# Mutating an antibody Fv against a Pseudomonas DUF7668 protein

The starting design was an antibody Fv that sat against a DUF7668 domain-containing protein from Pseudomonas, mainly through its long CDR-H3 loop. None of the binders here was made or tested, and every structure and binding effect is a prediction.

The target sequence: MESHKILDMICKVVSLLSSEEYDELEKLTSGTRLSSQELKQAILEYGEKICPLPPEALREVIIINICGSNHKSWSVTCPLWTDSKERSDLTIEMTIKENYPEDITVEIDNIHAL

The starting Fv: VH: QVQLQESGPGLVKPSETLSLTCTVSGGSSSISGRNWGWIRQPPGKGLEWIGSIINGESTYYNPSLKSRVTISVDTSKNQFSLKMNSMTAADTAVYYCARLRGLYDARRRRLLHRKIPYWGQGTLVTVSS VL: QSALTQPPSVSGAPGQRVAISCTGSSANIGGGYIVHWYQQLPRTAPKLLIYGNSKRPSGVPDRFSGSQSGTSASLVITGLQPEDEADYFCQSSEGNGRVLVFGTGTKVTVL

Co-folded model of the target and the binder:
């Protein structure tokens, strides 16, 4: 899988968070692991609005290939930015998989703060 | 920086209702998507949490005050308000509005803390006949 | 909805170490609810000093440190300075995290 496809999925997830499109996020992730409503609750309790990743944020994303599975998968750790024009201490964790060419899926594993 | 400014009467008669308003300005200051609260401090004494409003919708109150407190928002004015009924001399205090931030553990479905990074300057409310 | 217990006052000479205890119960600190600390200078609003039991916001000197163990927390000030003379309050939560509880407050006096 090209790294651009992984980054595009990450940006798509964060874009849905920033626009508060939780129904679309649920469809994208199929609600496995951490549901979109659980994620919404955590962001609401945090009390900041998530914004799209600025271009420089992509260098802060940690992507680790998961070895030993029948299909390619990646563990992703992505810091989030807020409307206060700063990197937040919120971090979203997700798993991206390529089941077969052009079939890329994502699951939200966790959201946490430092 | 976000700024919080309390407004309202400095003197209230016993048994009357206190009405305070907090105007939020600066920075990332919209009421929606954020968490707000009221805290008070009697002169020379400690801090007491009165209540919180989460995302302009859900309210939580100090159990000892719940029966006489209402917190509400006015999104068009970017304000939130405190009403406290049946005021007594014991309610004389400096009243602070505040912006809150919570840490929710989504996997355990549990709110682990709520901190108060931003406070208004406070307004003294005296209850006296 | 009990208050967290703090000593009413502590004192120290400049350069010394002072410690402020914050004693709670199984309903709050002992239940895993996190502790924050606020500094209140005379005639001012409180300011967040320590959050997350032990973390310092930007601009807070490293001579302030916090810790938590069991049902209690502690704020330590090393290298005490005259400007540290203030009231200090701990804060935690109860009631599934929805009820905020403050400590009784400690006045720090610099001799």
């Amino acid at each position: 899988m090209e790294s651009h496809k992984i980054l595009d999925m990450i940006c798509k997830v964060v874009s849905l968070l920033s626009s508060e499109e939780y129904d679309e996020l649920e469809k994208l992730t199929s609600g496995t692991r951490l549901s979109s409503q659980e994620l919404k609750q955590a962001i609401l309790e945090y009390g900041e609005k998530i914004c799209p990743l600025p271009p420089e944020a992509l260098r802060e994303v940690i992507i680790i290939n998961i070895c030993g599975s029948n299909h390619k998968s990646w563990s992703v750790t992505c810091p989030l930015w807020t409307d206060s024009k700063e990197r937040s201490d919120l971090t979203i964790e997700m798993t991206i998989k390529e089941n077969y060419p052009e079939d890329i899926t994502v699951e939200i594993d966790n959201i946490h703060a430092l | 920086q976000v700024q919080l400014q309390e407004s309202g009467p400095g003197l209230v008669k016993p048994s009357e209702t206190l009405s305070l308003t907090c105007t939020v300005s600066g920075g990332s200051s919209s009421i929606s998507g954020r968490n707000w609260g009221w805290i008070r401090q009697p002169p020379g004494k400690g801090l007491e949490w009165i209540g919180s409003i989460i995302n302009g919708e859900s309210t939580y109150y100090n159990p000892s005050l719940k029966s006489r407190v209402t917190i509400s928002v006015d999104t068009s004015k970017n304000q939130f308000s405190l009403k406290m009924n049946s005021m007594t001399a014991a309610d004389t205090a400096v009243y602070y509005c505040a912006r809150l931030r919570g840490l929710y553990d989504a996997r355990r479905r549990r709110l682990l803390h709520r901190k108060i990074p931003y406070w208004g300057q406070g307004t003294l409310v005296t209850v006296s006949s | 909805q009990s208050a967290l217990t703090q000593p009413p006052s502590v004192s120290g000479a400049p350069g010394q170490r002072v410690a402020i205890s914050c004693t709670g119960s199984s309903a709050n600190i002992g239940g895993g609810y996190i502790v924050h600390w606020y500094q209140q200078l005379p005639r001012t609003a409180p300011k967040l000093l320590i959050y997350g039991n032990s973390k310092r916001p930007s601009g807070v000197p490293d001579r302030f440190s916090g810790s938590q163990s069991g049902t209690s927390a502690s704020l330590v000030i090393t290298g005490l300075q005259p400007e540290d003379e203030a009231d200090y309050f701990c804060q935690s939560s109860e009631g599934n995290g929805r009820v905020l509880v403050f400590g009784t407050g400690t006045k720090v006096t610099v001799l």

Numbering runs sequentially along each chain. HC and LC mark the binder's heavy and light chains, and residues without either label belong to the target.

Let's look first at the site, which was rich in acids. A helical stretch presented E38 and E45, loops supplied E48 and D83, and the binder met them with arginines. HC R109 paired with E38, HC R114 and LC R98 with E45, HC R99 and HC R101 with E48, and HC R34 with D83. HC Y104 lay against the helix, while HC L103, HC R107 and LC K55 reached the target's C-terminal segment. A script chose the mutations, and each variant was built on the current lead and compared with it.

## HC L103D

With HC L103D, predicted binding was about unchanged. The CDR-H3 leucine had rested against A113, on a strand near the target's C-terminus, and the aspartate did too. Nearby, HC R34 gained contact with G47, and HC G102 formed a backbone hydrogen bond with Y46. The position apparently did not need a hydrophobic side chain, but the starting design remained the lead.

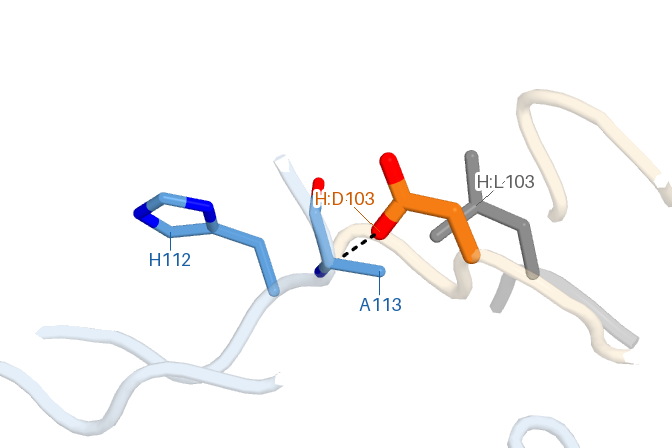
HC L103D beside H112 and A113, with the old side chain in gray, the new one in orange and target residues in blue. Throughout, dashed lines are the polar contacts of just the one model drawn; only those that persist from model to model count as bonds in the text.

## HC Y104F

HC Y104F came out behind in the prediction. The tyrosine had lain along Q41, A42 and E45. The phenylalanine kept A42 but otherwise settled against Y46, L90, I111 and A113, with a backbone hydrogen bond to A113. Losing the hydroxyl may have let the ring slide toward more hydrophobic neighbors, although those contacts do not by themselves explain the setback.

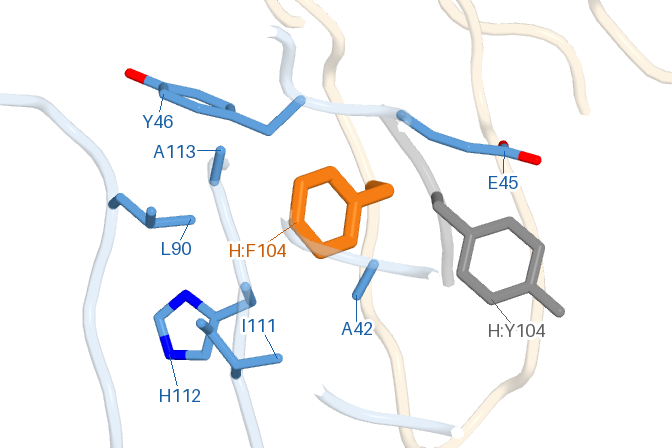
HC Y104F among A42, E45, Y46, L90, I111, H112 and A113.

## HC R99S

HC R99S left the modelled interaction much as it was. The arginine, at the base of CDR-H3, had formed a salt bridge with E48, whereas the short serine made no lasting contact with the target. HC R101 also paired with E48 in the lead, which may be why this bridge was dispensable. The mutation was not kept.

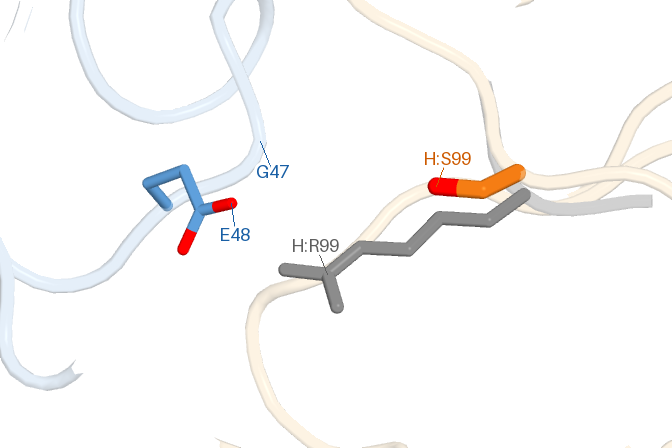
HC R99S near G47 and E48.

## HC S30F, HC Y104R and HC A106I

The variant combining HC S30F, HC Y104R and HC A106I was a far poorer predicted binder, and it could not be placed reliably on the target. HC S30 had only grazed K49, HC Y104 had covered the helix, and HC A106 had sat against L34. Losing the ring or crowding the alanine's space could each have hurt, but the effects cannot be separated.

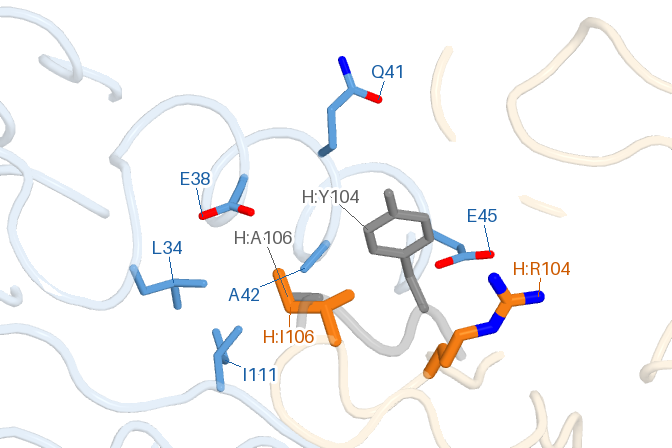
HC A106I and HC Y104R with L34, E38, Q41, A42, E45 and I111.

## HC R101E

Predicted binding was much weaker with HC R101E, and no dependable binding arrangement emerged. The arginine had leaned on Y46 and E48 while forming a salt bridge with the latter. A glutamate would bring negative charge right up to that carboxylate, so repulsion probably compounded the lost bridge. Compare HC R99S: removing one partner of E48 was tolerated, while reversing the charge of another was not.

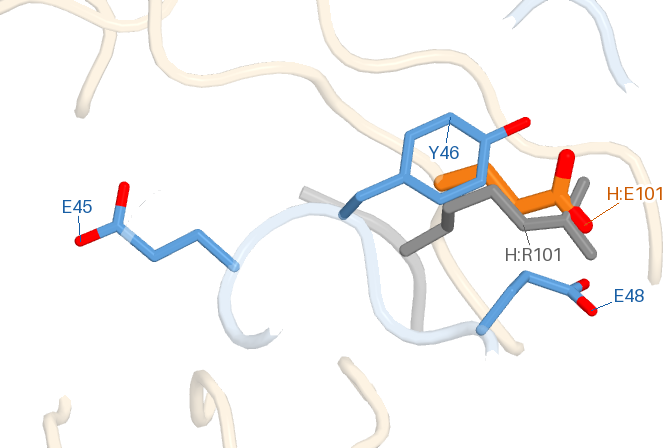
HC R101E next to E45, Y46 and E48.

## HC S30Q, HC G102Y and HC R109H

Together, HC S30Q, HC G102Y and HC R109H came out far behind in the prediction, leaving the Fv's position uncertain. HC S30 had been peripheral, HC R109 had bridged to E38, and HC G102 had hydrogen-bonded to E45, backbone to backbone. So close an approach may leave no room for a tyrosine, though this variant did not isolate that mutation.

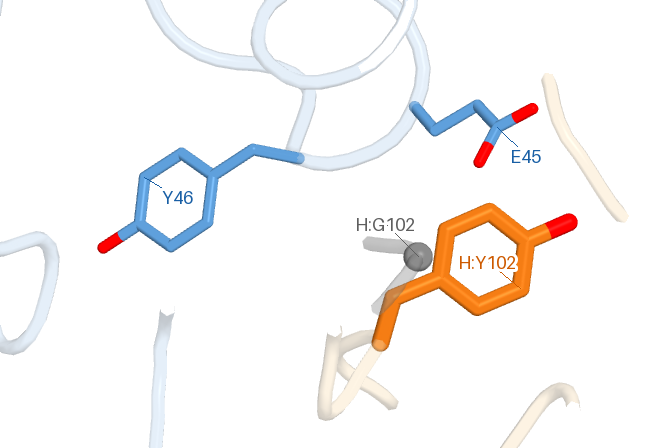
HC G102Y beside E45 and Y46.

## HC Y104H

The modelled interaction got much weaker with HC Y104H, and the complex had no well-defined geometry. Histidine retains a ring, but a smaller and more polar one than the tyrosine that had covered Q41, A42 and E45. This patch of helix seemed to need more than just a flat side chain, perhaps a broad nonpolar face.

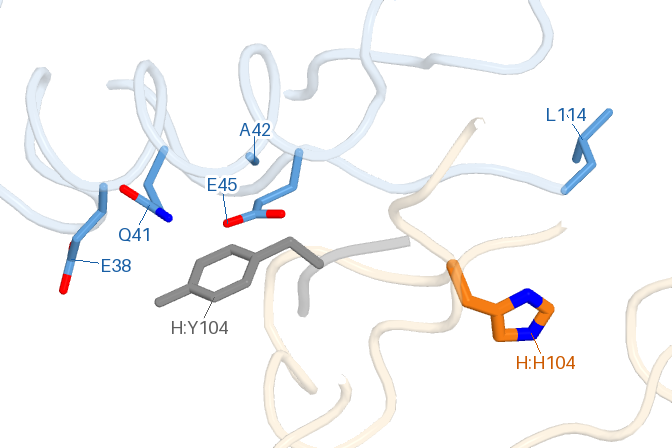
HC Y104H, with the variant laid onto the earlier design's pose, near E38, Q41, A42, E45 and L114.

## HC G102N and HC R107Q

HC G102N with HC R107Q gave a far poorer predicted binder that found no convincing placement. The glycine had bonded to the backbone of E45, while the arginine had touched N110 and hydrogen-bonded to the backbone of D109. Asparagine might crowd the first site, and glutamine removed a positive charge beside an acid at the second. Either could have contributed.

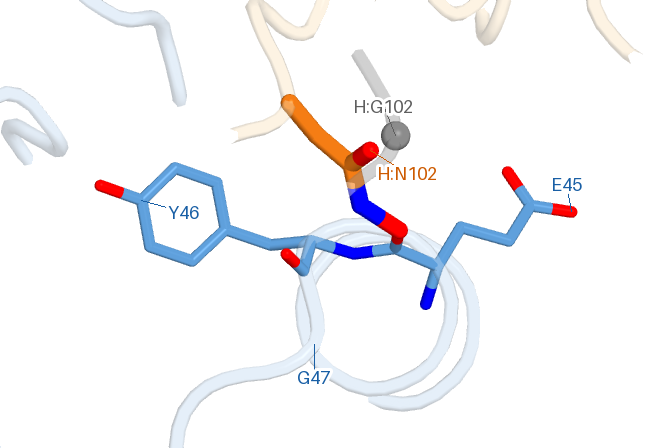
HC G102N with E45, Y46 and G47.

## HC N55W, HC R101E and LC R98H

With HC N55W, HC R101E and LC R98H, predicted binding was far weaker and the docking was unreliable. In the lead, HC N55 in CDR-H2 had touched L44, HC R101 had paired with E48, and LC R98 in CDR-L3 had paired with E45. HC R101E had caused a similar collapse alone, so we learn little about the other two mutations.

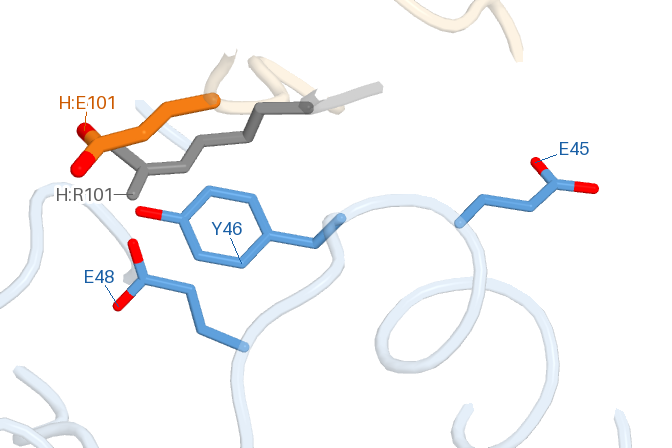
HC R101E facing E45, Y46 and E48.

## HC R109K, HC R114T and LC R98L

The combination of HC R109K, HC R114T and LC R98L fell far behind in the prediction, with no trustworthy model of the complex. Lysine preserved the charge that had faced E38. Threonine and leucine, however, replaced both arginines that had bridged to E45. Leaving that glutamate without a positive partner is a plausible cause, though an unproven one.

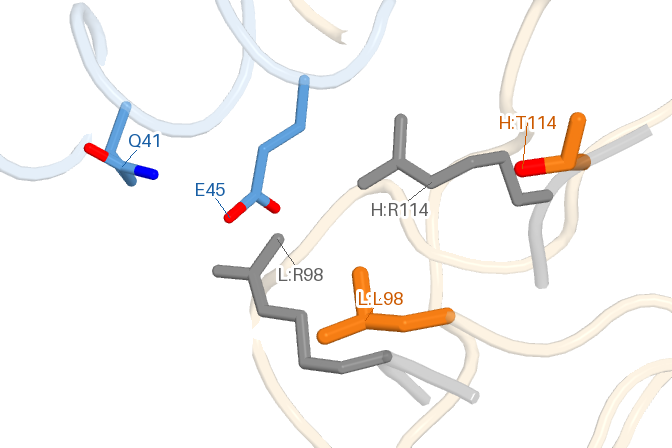
LC R98L and HC R114T around Q41 and E45.

## HC R34N

HC R34N made the modelled interaction much weaker, and the Fv no longer had a clear position. This CDR-H1 arginine had formed a salt bridge with D83, despite lying near the like charge of K49. Asparagine is neutral and much shorter. The reach and charge of arginine were apparently worth more than any relief from that repulsion.

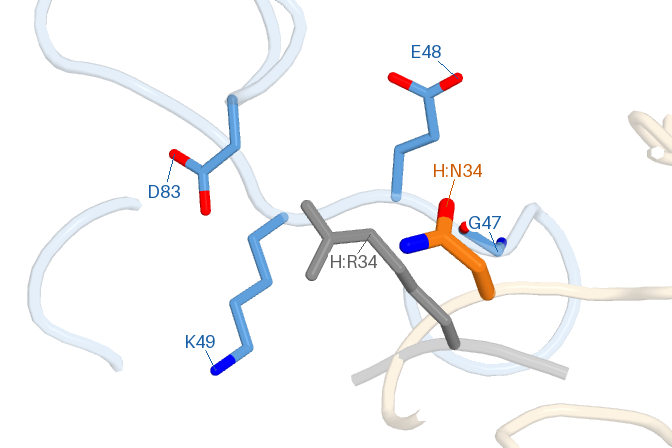
HC R34N among G47, E48, K49 and D83.

## HC R109H

HC R109H finished about level with the current lead in the prediction. The salt bridge to E38 gave way to a hydrogen bond, with the histidine resting against the same glutamate. A polar partner seemed sufficient here, which shifts suspicion for the earlier triple mutant toward HC G102Y or HC S30Q. The starting design stayed in the lead.

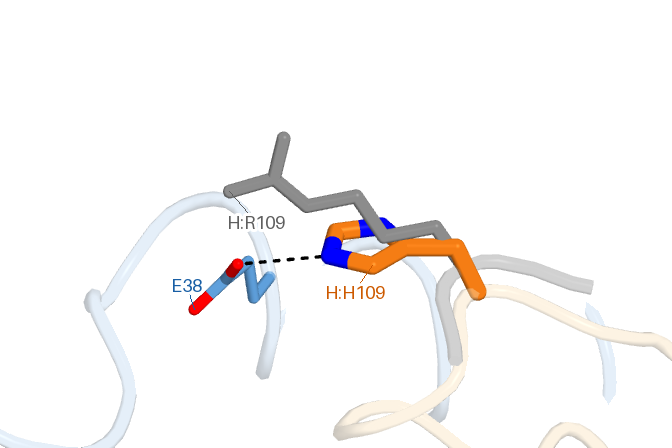
HC R109H beside E38.

## HC L103D and HC R114Y

Pairing HC L103D with HC R114Y produced a better predicted binder. The aspartate kept the leucine's contact with A113 and added a hydrogen bond to its backbone. The tyrosine replaced the arginine's salt bridge to E45 with a hydrogen bond. Elsewhere, HC Y118 hydrogen-bonded to E86, and LC Y51 came against D89.

Because HC L103D alone had been neutral, the gain probably came from the tyrosine or from the two together. E45 could evidently accept a neutral donor, at least with LC R98 still in place. Both mutations were carried forward in the new lead.

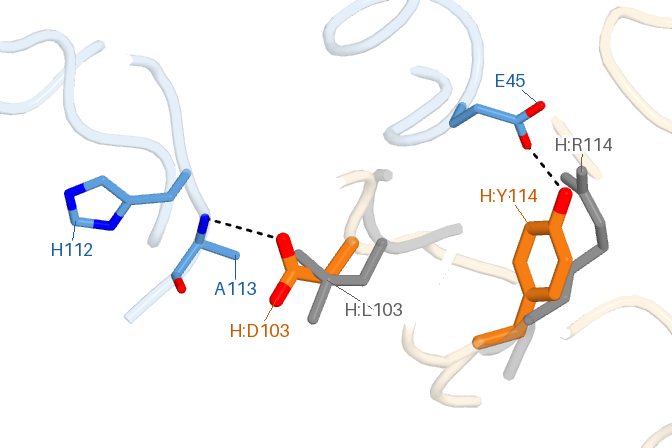
HC L103D and HC R114Y with E45, H112 and A113.

## HC R109N and HC L111K

Predicted binding became far weaker with HC R109N and HC L111K. The arginine had bridged to E38 and the leucine had lain against E45, but neither replacement held a stable target contact. HC L112 moved against E45, and HC Y104 gained a backbone bond with A113. Meanwhile, HC G102 lost its bond to E45, HC S28 left S84, and HC N55 left L44.

The interface had shifted, and adding a lysine near an acid had not yielded a salt bridge. Which mutation drove the shift remained unclear, and neither was kept.

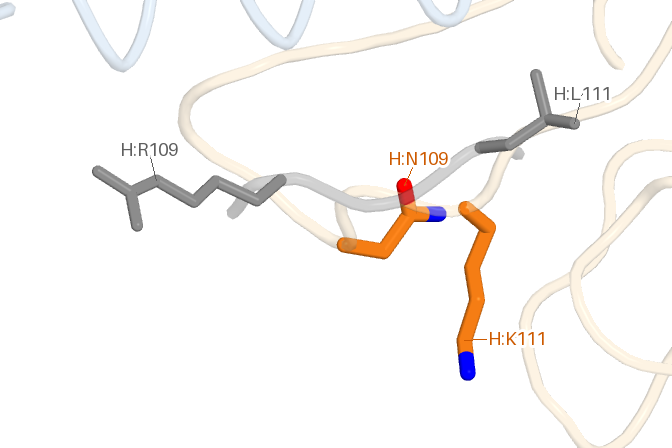
HC R109N and HC L111K, with the old binder laid onto the new pose and no target residue near enough to draw.

## HC Y104F, alongside HC D103 and HC Y114

Introduced into the current lead, HC Y104F came out ahead in the prediction. The phenylalanine stayed on Q41, A42 and E45, just where the tyrosine had been. HC A106 gained contact with I111, while HC Y118 lost its bond to E86.

Recall that this same mutation had moved the ring and lost ground in the starting design. HC D103 and HC Y114 may now have held the loop so that a less polar ring could stay on the helix. This variant became the lead.

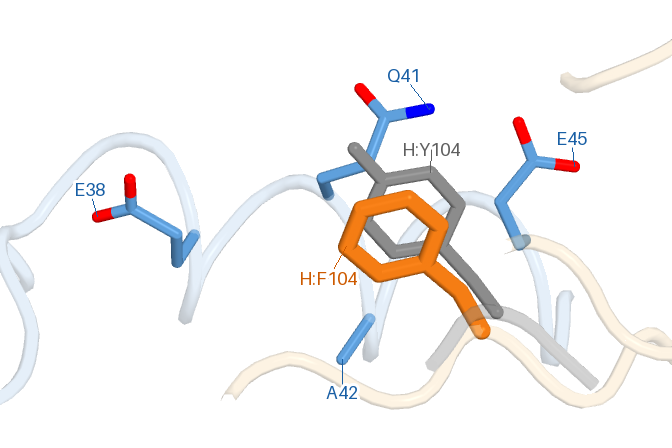
HC Y104F with E38, Q41, A42 and E45.

## HC R99H, HC R107A and HC P117V

The modelled interaction got stronger with HC R99H, HC R107A and HC P117V. Histidine traded the salt bridge with E48 for a hydrogen bond, at a position that had already tolerated serine. Alanine kept the arginine's contact and backbone hydrogen bond with N110, suggesting that the long side chain was unnecessary. Neither proline nor valine at HC position 117 engaged the target steadily.

These contacts do not explain the gain, and no single mutation can claim it. All three passed into the new lead.

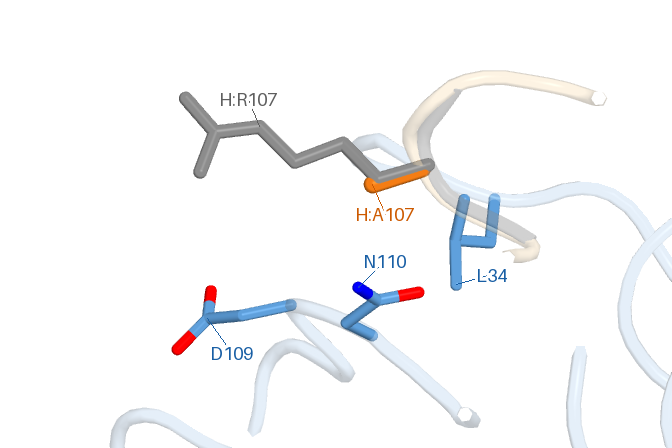
HC R107A near L34, D109 and N110.

## HC S28P, HC G102S and HC Y114D

HC S28P, HC G102S and HC Y114D together made a much poorer predicted binder, whose placement was uncertain. HC S28 had only brushed D83 and S84. The other mutations both fell beside E45, adding a side chain to the backbone-bonded glycine and turning a hydrogen-bond donor into an acid. Crowding and repulsion were both plausible, and the current lead stood.

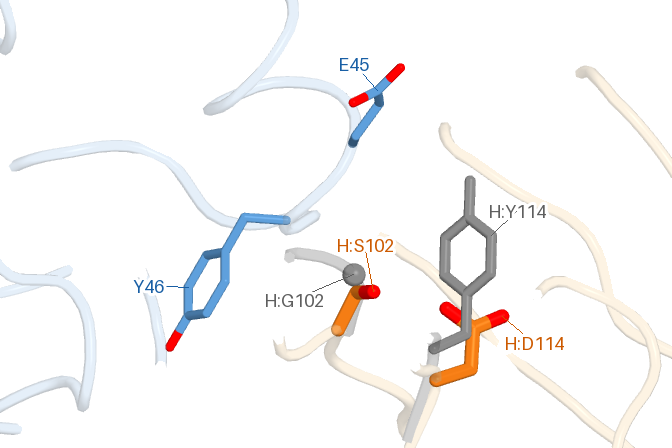
HC G102S and HC Y114D beside E45 and Y46.

## What this target wants from a binder

The best design carried HC R99H, HC L103D, HC Y104F, HC R107A, HC R114Y and HC P117V. Its predicted binding was far stronger than that of the starting Fv, and its interface was modelled with confidence.

Its sequence: VH: QVQLQESGPGLVKPSETLSLTCTVSGGSSSISGRNWGWIRQPPGKGLEWIGSIINGESTYYNPSLKSRVTISVDTSKNQFSLKMNSMTAADTAVYYCAHLRGDFDAARRRLLHYKIVYWGQGTLVTVSS VL: QSALTQPPSVSGAPGQRVAISCTGSSANIGGGYIVHWYQQLPRTAPKLLIYGNSKRPSGVPDRFSGSQSGTSASLVITGLQPEDEADYFCQSSEGNGRVLVFGTGTKVTVL

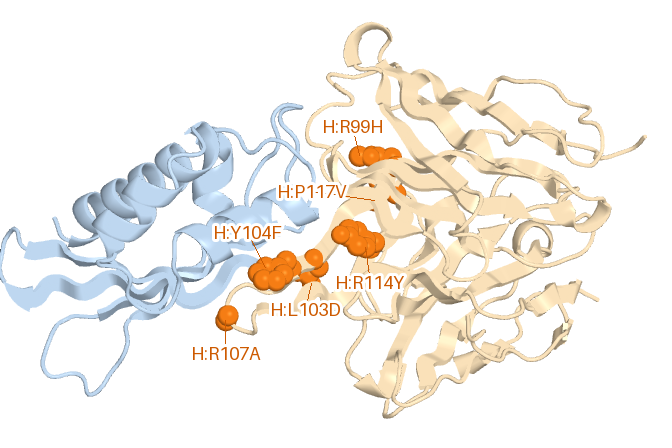
The final complex, with the target in pale blue, the binder in pale orange and side chains that differ from the start as orange spheres.

The predictions favored arginine at HC R34, which ended up bridging to E48 and D83, and at HC R101, facing Y46 and E48. Shortening and neutralizing the first, or reversing the charge of the second, was very costly. Other acid-facing positions were more forgiving: hydrogen-bond donors served at HC positions 99, 109 and 114.

On the helix, the predictions favored a six-membered aromatic ring at HC position 104, over Q41, A42 and E45, with phenylalanine preferred only once HC D103 and HC Y114 were present. E45 was also held by HC G102, HC L111, HC Y114 and LC R98. Along the C-terminal strand, the best model used backbone hydrogen bonds from small residues, HC A106 and HC A107, together with the bond between HC D103 and A113.

The predictions argued against histidine at HC position 104 and against placing an acid beside E48. More tentatively, since these mutations never came alone, they argued against replacing HC G102, putting an acid beside E45 or stripping that glutamate of both its positive partners.